The target was an EthD domain-containing protein from bacteria.

Target sequence: MAKLIALYKHPENKEAFDDHYFNVHGPLTAKIPGLREMKVTKFSGSPMGGESKYYLMCEMIYDDMESMQHGMRSAEGKASGKDLMGFAGNLVTLMIGEDA

Starting antibody Fv, numbered sequentially along each chain: VH: QVQLVQSGAEVKKPGSSVKVSCKASGGTFSSPYTHWVRQAPGQGLEWIGRINLNNGKANYNQKFKGRATITADKSTSTAYMELSSLRSEDTAVYYCARGSRSTYTPFAYWGQGTLVTVSS VL: QIQLTQSPSSLSASVGDRVTITCSASSSVGAVYWYQQKPGKAPKAWIYYAKFRASGVPSRFSGSGSGTDYTLTISSLQPEDFATYYCQQSSYSGTTFGGGTKVEIK

A model of the two together, with the target as the first chain:
């Protein structure tokens, strides 16, 4: 199992970010071939108190690294990436991972 | 467990109004919206509108604009839907529902439903 | 307002049959969601973003589609699958549900 992880810093306008993320970006990303699941975590804080360093994380789950690369090269993957850079390019860090 | 608990069944005469409540309990909701959906006997689901519990703004299906009023009391985590000028075709089960952003689902949690019967 | 047309409105099928339900939108939508409803119960979230199963939904259910045309497929119908299935969309013009597809076991 392979994961593409998008980790977002806090946006200036959380309502606008959420509206675009869930209503525009999410549906675009869901169309990527080979994508099995999208898991979202919205961070509520730190265990020691105070605000989390990050606002939101998405885990995009694929069967393997080959399926992930195929999805990322697809027209749908490119459309998702373009949308991501347009609304959250200054907030997002992308990471590739596998089960340890 | 997250729950949505609605007010009880009502019998109304044509021309009157009904106000249904929906109280959220048992946790926090990732989506700020409470939706209202109705279902007439033997019929499908029909979206009435929604309210953003954080800012109090409501949006309506155009069909119900002018008759439906959706409000909220944030201090009690309760949303309300009032439907005026009732007709027999308004007889339905009225549901409240809330989304889950962790599963990207706009209607993840549903209340038990409130039967509103409009008869003379 | 975007209209969703489900087909068929009802069907009867045997246990083990493959069942396909369609949802057509009057104009392109970002995604379609599916709900299962049993008699006397509130609907349950079933498929999100057109293709992902909600928690606890059996793997025999799959969703697909894009633009205006969406499907829900049950690969091998089970007795517990008799229910009415609804598609739903949300757009800037509002939220709409399809008319439902009642699935009955022969």
């Amino acid at each position: 199992m392979a994961k593409l992880i998008a980790l977002y810093k806090h946006p200036e306008n959380k309502e606008a970010f959420d509206d675009h993320y869930f209503n525009v970006h999410g549906p675009l990303t869901a169309k990527i071939p080979g994508l099995r699941e999208m898991k979202v975590t919205k961070f509520s804080g730190s265990p020691m108190g105070g605000e989390s360093k990050y606002y939101l994380m998405c885990e995009m789950i694929y069967d393997d690294m080959e399926s992930m690369q195929h999805g990322m090269r697809s027209a749908e993957g490119k459309a998702s990436g373009k949308d991501l850079m347009g609304f959250a390019g200054n907030l997002v860090t992308l990471m590739i991972g596998e089960d340890a | 467990q997250v729950q949505l608990v609605q007010s009880g069944a009502e019998v109304k005469k044509p021309g009157s109004s009904v106000k249904v409540s929906c109280k959220a309990s048992g946790g926090t909701f990732s989506s700020p919206y409470t939706h209202w959906v109705r279902q007439a006997p033997g019929q499908g689901l029909e979206w009435i509108g929604r309210i953003n519990l954080n800012n109090g703004k409501a949006n309506y299906n155009q069909k119900f604009k002018g008759r439906a009023t959706i409000t909220a009391d944030k201090s009690t985590s309760t949303a309300y839907m009032e439907l005026s000028s009732l007709r027999s075709e308004d007889t339905a089960v009225y549901y409240c529902a809330r989304g889950s952003r962790s599963t990207y689902t706009p209607f993840a949690y549903w209340g038990q439903g409130t039967l509103v019967t409009v008869s003379s | 307002q975007i209209q969703l047309t489900q087909s068929p409105s009802s069907l009867s099928a045997s246990v083990g049959d493959r069942v396909t339900i369609t949802c057509s939108a009057s104009s392109s939508v970002g995604a379609v969601y599916w709900y299962q409803q049993k008699p006397g119960k509130a609907p349950k979230a079933w498929i999100y973003y057109a293709k992902f199963r909600a928690s606890g939904v059996p793997s025999r259910f799959s969703g697909s589609g894009s633009g205006t045309d969406y499907t829900l497929t049950i690969s091998s119908l089970q007795p517990e699958d008799f229910a009415t299935y609804y598609c739903q969309q949300s757009s800037y013009s509002g939220t709409t549900f399809g008319g439902g597809t009642k699935v009955e076991i022969k």

All structures and outcomes here were computed, and none was confirmed by experiment.

The first mutant changed light-chain phenylalanine 52 to leucine, in CDR-L2, and computed binding went down sharply. The phenyl ring had rested against target Ala30, Leu35 and the strand running from Arg36 to Met38. The mutant could not be placed reliably on the target, but leucine probably covered too little of this broad patch.

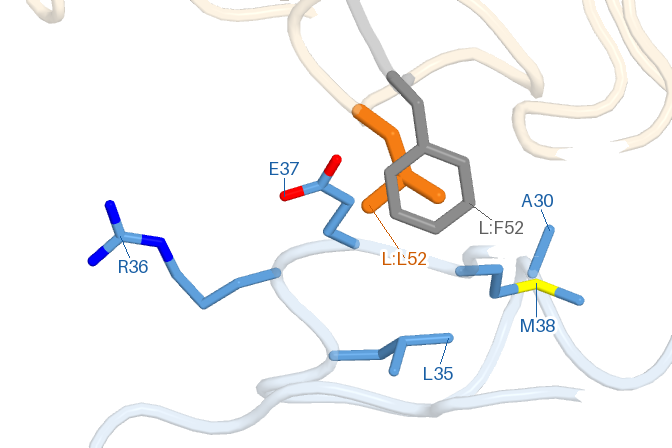
Light-chain phenylalanine 52 to leucine beside target Ala30 and Leu35 to Met38, with the old side chain gray, the new one orange and target residues blue. Throughout, dashed lines are the polar contacts of just the one model drawn; the discussion ignores those that don't recur across predictions.

Changing light-chain tyrosine 49 to glutamate, in the same loop, was predicted to weaken binding greatly. Tyrosine had hydrogen-bonded to the backbone of target Phe22 while lying against target Gly26, Pro27, Ala30 and Met38. No dependable binding geometry emerged for glutamate, whose shorter, charged side chain presumably suited this largely nonpolar surface poorly.

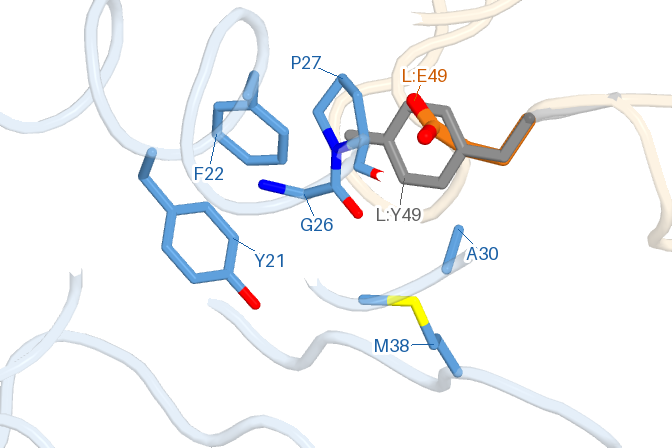
Light-chain tyrosine 49 to glutamate, overlaid on the incumbent's pose near target Phe22, Gly26, Pro27, Ala30 and Met38.

With heavy-chain lysine 57 changed to glutamate, in CDR-H2, predicted affinity increased, and the mutant became the incumbent. Neither residue touched the target consistently, so direct contacts did not explain the benefit of reversing the charge.

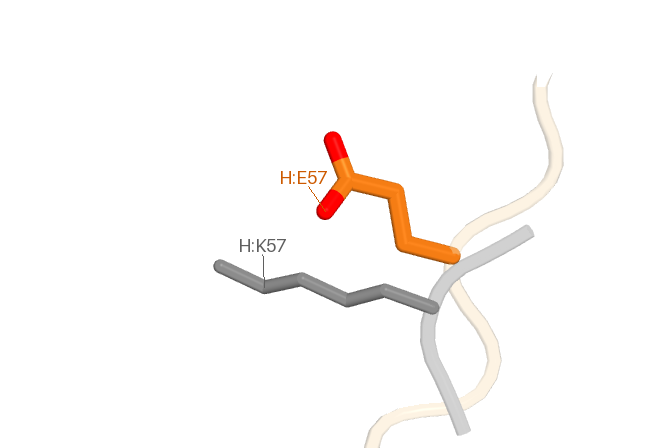
Heavy-chain lysine 57 to glutamate, with no target residue near enough to draw.

Two CDR-H3 changes, heavy-chain arginine 101 to tyrosine and tyrosine 104 to leucine, were together predicted to strengthen binding, and both were carried forward. Arginine had touched target Phe22 and formed a salt bridge with target Asp18, but it also lay near the positive charge of target Lys42. The new tyrosine contacted all three and hydrogen-bonded to Asp18, plausibly keeping a polar anchor without the repulsion. At heavy-chain position 104, leucine retained contact with target Phe22 and Val40 but gave up target Met38 and Tyr21, including a hydrogen bond to the latter. Neither change could be credited alone.

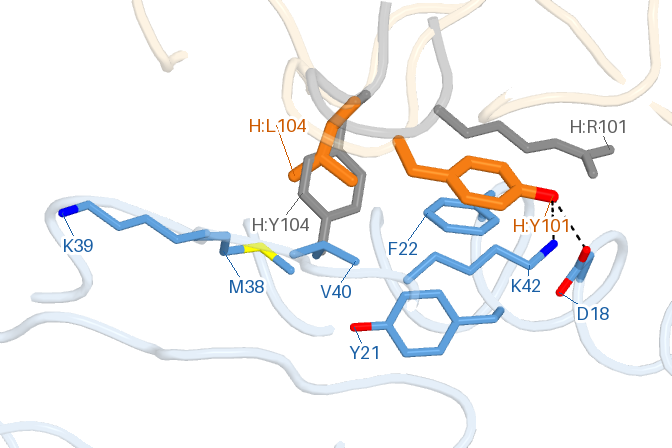
Heavy-chain arginine 101 to tyrosine and tyrosine 104 to leucine, near target Asp18, Tyr21, Phe22, Met38, Val40 and Lys42.

Changing light-chain alanine 54 to valine left computed binding about level, and the incumbent stayed. Neither side chain at this CDR-L2 position made lasting contact with the target. Elsewhere, a hydrogen bond between heavy-chain Asn52 and target Glu15 disappeared, apparently at little cost.

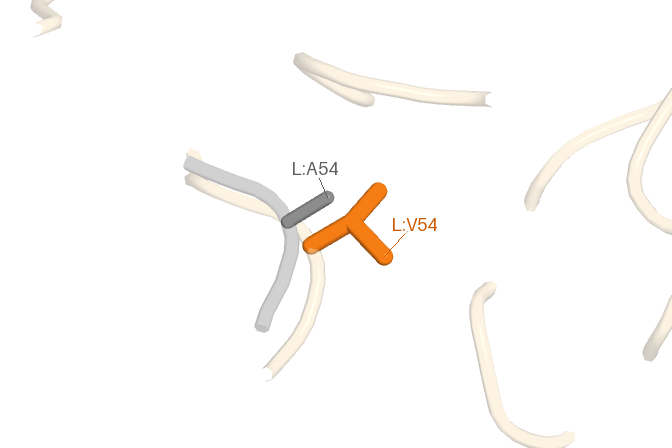
Light-chain alanine 54 to valine, with no target residue close enough to show.

Predicted affinity decreased when heavy-chain tyrosine 101 was changed to aspartate. Aspartate still touched target Phe22 and Lys42 and formed a salt bridge with the lysine, but it lost the hydrogen bond and packing with target Asp18. With opposite target charges so near, a neutral polar ring may have served better than a charge that would attract one and repel the other.

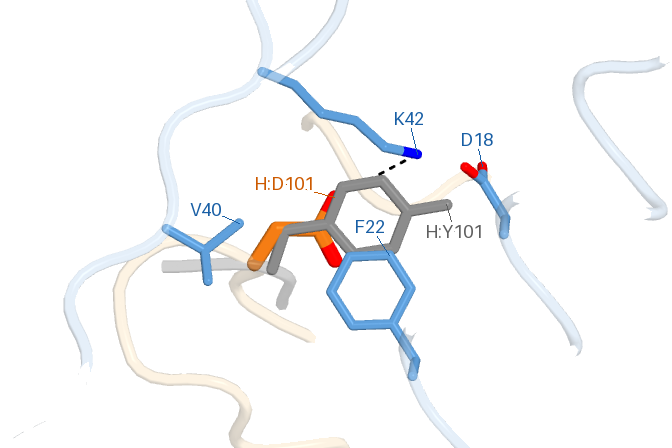
Heavy-chain tyrosine 101 to aspartate, with target Asp18, Phe22, Val40 and Lys42.

The change of heavy-chain leucine 104 to isoleucine was predicted to stabilize the complex, giving a new incumbent. Isoleucine kept the contacts with target Phe22 and Val40 and also reached target Met38, suggesting that branching nearer the backbone fitted this hydrophobic patch better. Heavy-chain Ser30 also gained packing and a backbone hydrogen bond with target Lys42, which may have contributed.

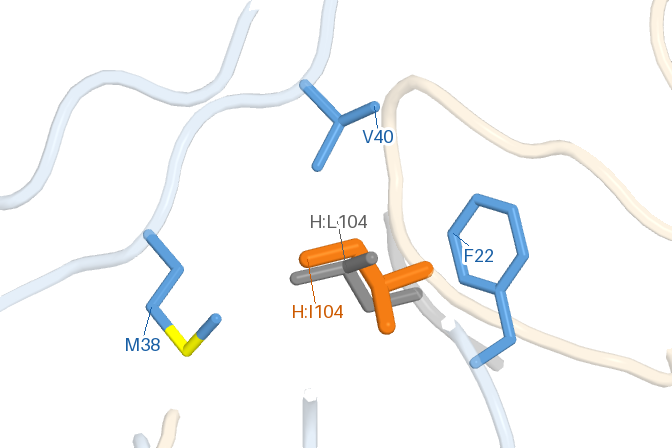
Heavy-chain leucine 104 to isoleucine, with target Phe22, Met38 and Val40.

The next mutant combined light-chain tyrosine 49 to valine with light-chain lysine 51 to isoleucine, and computed binding fell steeply. The original residues had hydrogen-bonded to the target backbone at Phe22 and Ala30, respectively, and the tyrosine had covered the surface around target Pro27. Neither aliphatic side chain could supply such a bond, although the mutant's placement was uncertain and the two effects could not be separated.

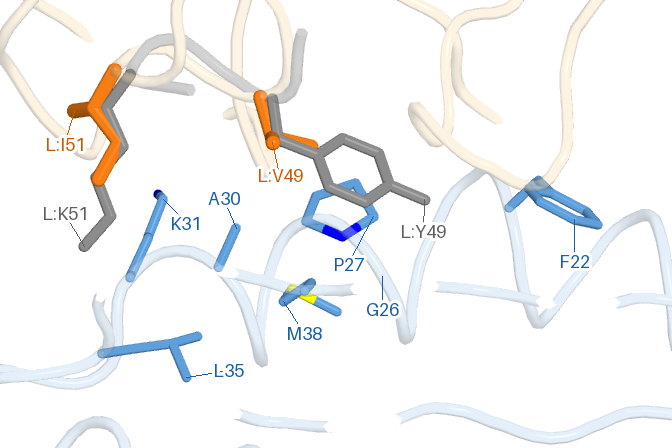
Light-chain tyrosine 49 to valine and lysine 51 to isoleucine, near target Phe22, Pro27, Ala30, Lys31 and Met38.

Changing light-chain tyrosine 49 to phenylalanine greatly decreased predicted affinity. The ring still lay against target Gly26, Pro27, Ala30 and Met38, but the hydrogen bond to the backbone of target Phe22 was gone. Because only a hydroxyl had been removed, the comparison pointed to that bond as a major contribution.

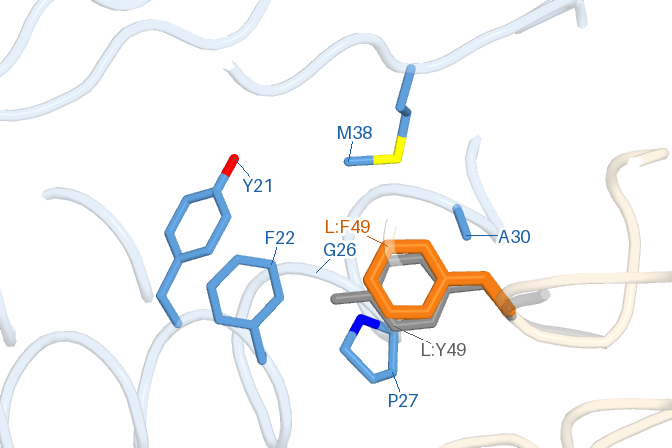
Light-chain tyrosine 49 to phenylalanine, with target Phe22, Gly26, Pro27, Ala30 and Met38.

Together, light-chain tyrosine 48 to leucine and tyrosine 92 to leucine were predicted to destabilize the complex severely. The framework residue Tyr48 had hydrogen-bonded to the backbone of target Met38, whereas Tyr92, in CDR-L3, had only grazed target Asp19, His20 and Val24. The mutant yielded no trustworthy bound structure, and the loss could not be assigned to either change.

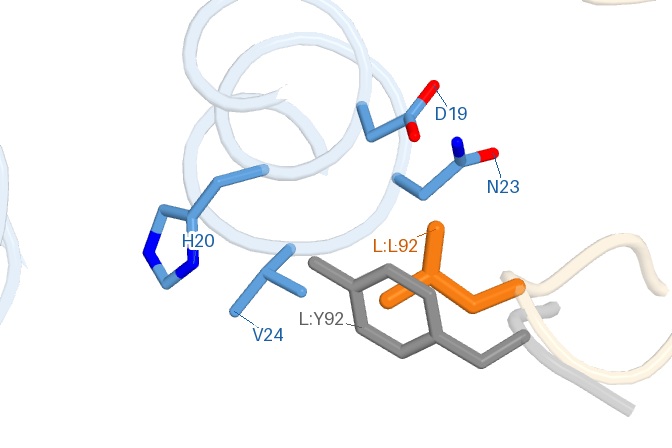
Light-chain tyrosine 92 to leucine, with target Asp19, His20, Asn23 and Val24.

Computed binding went down on changing light-chain serine 90 to phenylalanine, in CDR-L3. Serine had scarcely reached target Asn23, whereas the ring pressed against it, and light-chain Tyr92 settled against target Asp19. These added contacts did not account for the decline.

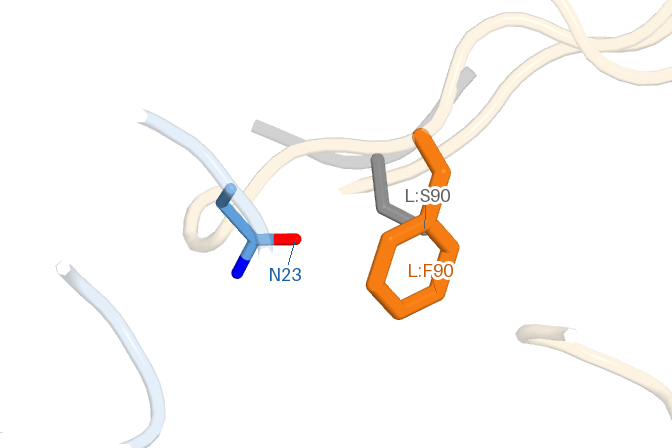
Light-chain serine 90 to phenylalanine, beside target Asn23.

Changing light-chain serine 90 to tyrosine left predicted affinity essentially unchanged, so serine was retained. This ring also met target Asn23, and light-chain Tyr92 again gained contact with target Asp19, while light-chain Ala31 parted from target Pro27. The hydroxyl may have made tyrosine more acceptable than phenylalanine beside a polar asparagine.

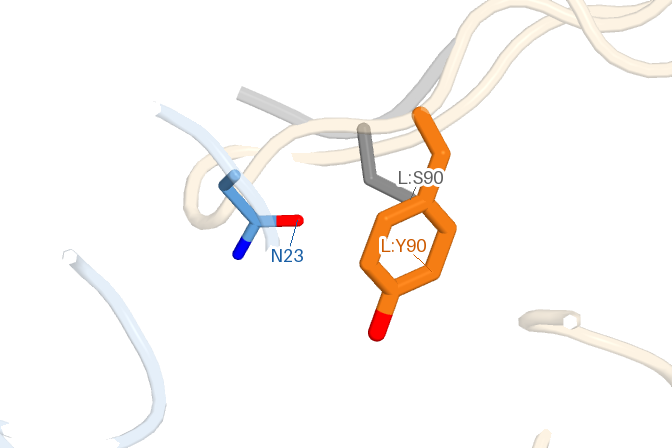
Light-chain serine 90 to tyrosine, beside target Asn23.

When light-chain tyrosine 48 was changed to alanine, computed binding held roughly steady, and the incumbent remained. Alanine made no persistent target contact, so the hydrogen bond to the backbone of target Met38 appeared dispensable. The earlier double-leucine result therefore more likely arose from the change at light-chain position 92, from leucine specifically at 48, or from their combination.

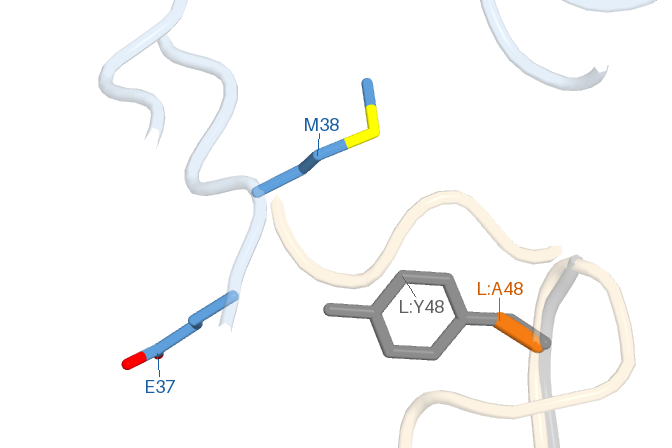
Light-chain tyrosine 48 to alanine, with target Glu37 and Met38.

A mutant pairing heavy-chain tyrosine 33 to asparagine with heavy-chain serine 102 to tyrosine was predicted to weaken binding substantially. In CDR-H1, asparagine lost the tyrosine's faint contact with target Asp19. In CDR-H3, serine had brushed target Val40, and the larger tyrosine merely skimmed target Val40 and Thr41. Such marginal contacts left the size of the loss unexplained.

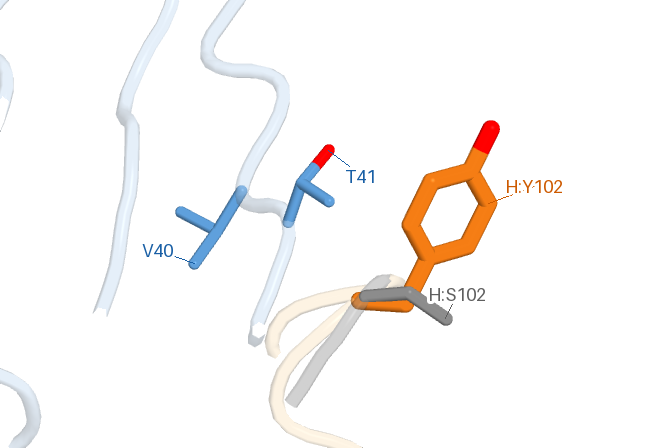
Heavy-chain serine 102 to tyrosine, with target Val40 and Thr41.

Changing heavy-chain tyrosine 101 to arginine along with light-chain phenylalanine 52 to leucine sharply decreased predicted affinity. Arginine kept none of the tyrosine's contacts with target Asp18, Phe22 and Lys42, and heavy-chain Ser30 also lost its hold on that lysine. Leucine still touched target Ala30, Leu35 and Met38 but no longer reached Arg36 or Glu37. Both sites may have contributed, although the leucine change alone had been very costly in the starting design.

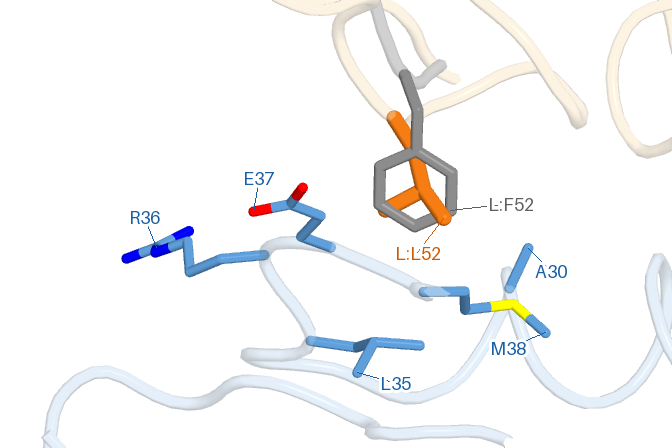
Light-chain phenylalanine 52 to leucine, with target Ala30, Leu35, Arg36, Glu37 and Met38.

With light-chain serine 90 changed to lysine, computed binding dropped far below the incumbent's. Serine had made only glancing contact with target Asn23, and the mutant's position on the target was poorly defined. A long, charged side chain may have been hard to accommodate there.

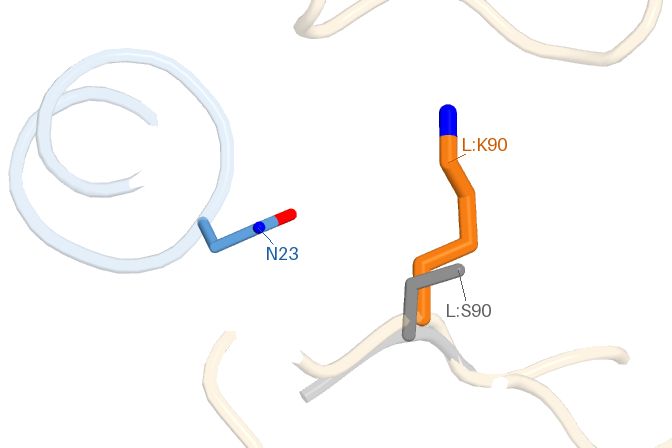
Light-chain serine 90 to lysine, overlaid on the incumbent's pose beside target Asn23.

The best design overall carried three heavy-chain changes: lysine 57 to glutamate, arginine 101 to tyrosine, and tyrosine 104 to isoleucine by way of leucine. Its predicted affinity was far above that of the starting antibody, and its interface was modelled with confidence.

Final sequence: VH: QVQLVQSGAEVKKPGSSVKVSCKASGGTFSSPYTHWVRQAPGQGLEWIGRINLNNGEANYNQKFKGRATITADKSTSTAYMELSSLRSEDTAVYYCARGSYSTITPFAYWGQGTLVTVSS VL: QIQLTQSPSSLSASVGDRVTITCSASSSVGAVYWYQQKPGKAPKAWIYYAKFRASGVPSRFSGSGSGTDYTLTISSLQPEDFATYYCQQSSYSGTTFGGGTKVEIK

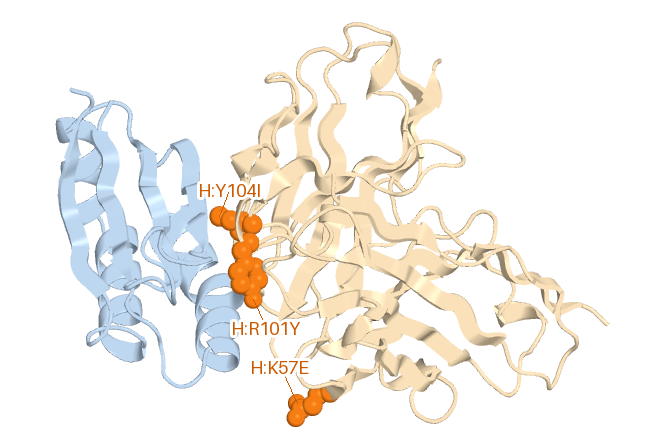
The whole final complex, with the target pale blue, the antibody pale orange and the changed heavy-chain side chains Glu57, Tyr101 and Ile104 as orange spheres.

The predictions favored a binder that engaged the target's helical surface and neighboring strand through CDR-L2 and CDR-H3. Light-chain position 49 called for tyrosine, with its ring against target Gly26, Pro27, Ala30 and Met38 and its hydroxyl bonded to the backbone of target Phe22. Light-chain position 52 favored a broad aromatic ring spanning target Leu35 to Met38. Heavy-chain position 101 did best with a neutral, hydrogen-bonding aromatic between target Asp18 and Lys42, and heavy-chain position 104 with the hydrophobic, beta-branched isoleucine against target Phe22, Met38 and Val40. Glutamate was preferred to lysine at heavy-chain position 57, for reasons the contacts did not reveal.

The predictions argued against removing the hydroxyl of light-chain Tyr49, shrinking light-chain Phe52, putting a charge at heavy-chain position 101, or placing phenylalanine or lysine at light-chain position 90. Light-chain Lys51 and Tyr92 and heavy-chain Tyr33 and Ser102 were changed only in pairs that greatly weakened predicted binding, so keeping them was the cautious choice.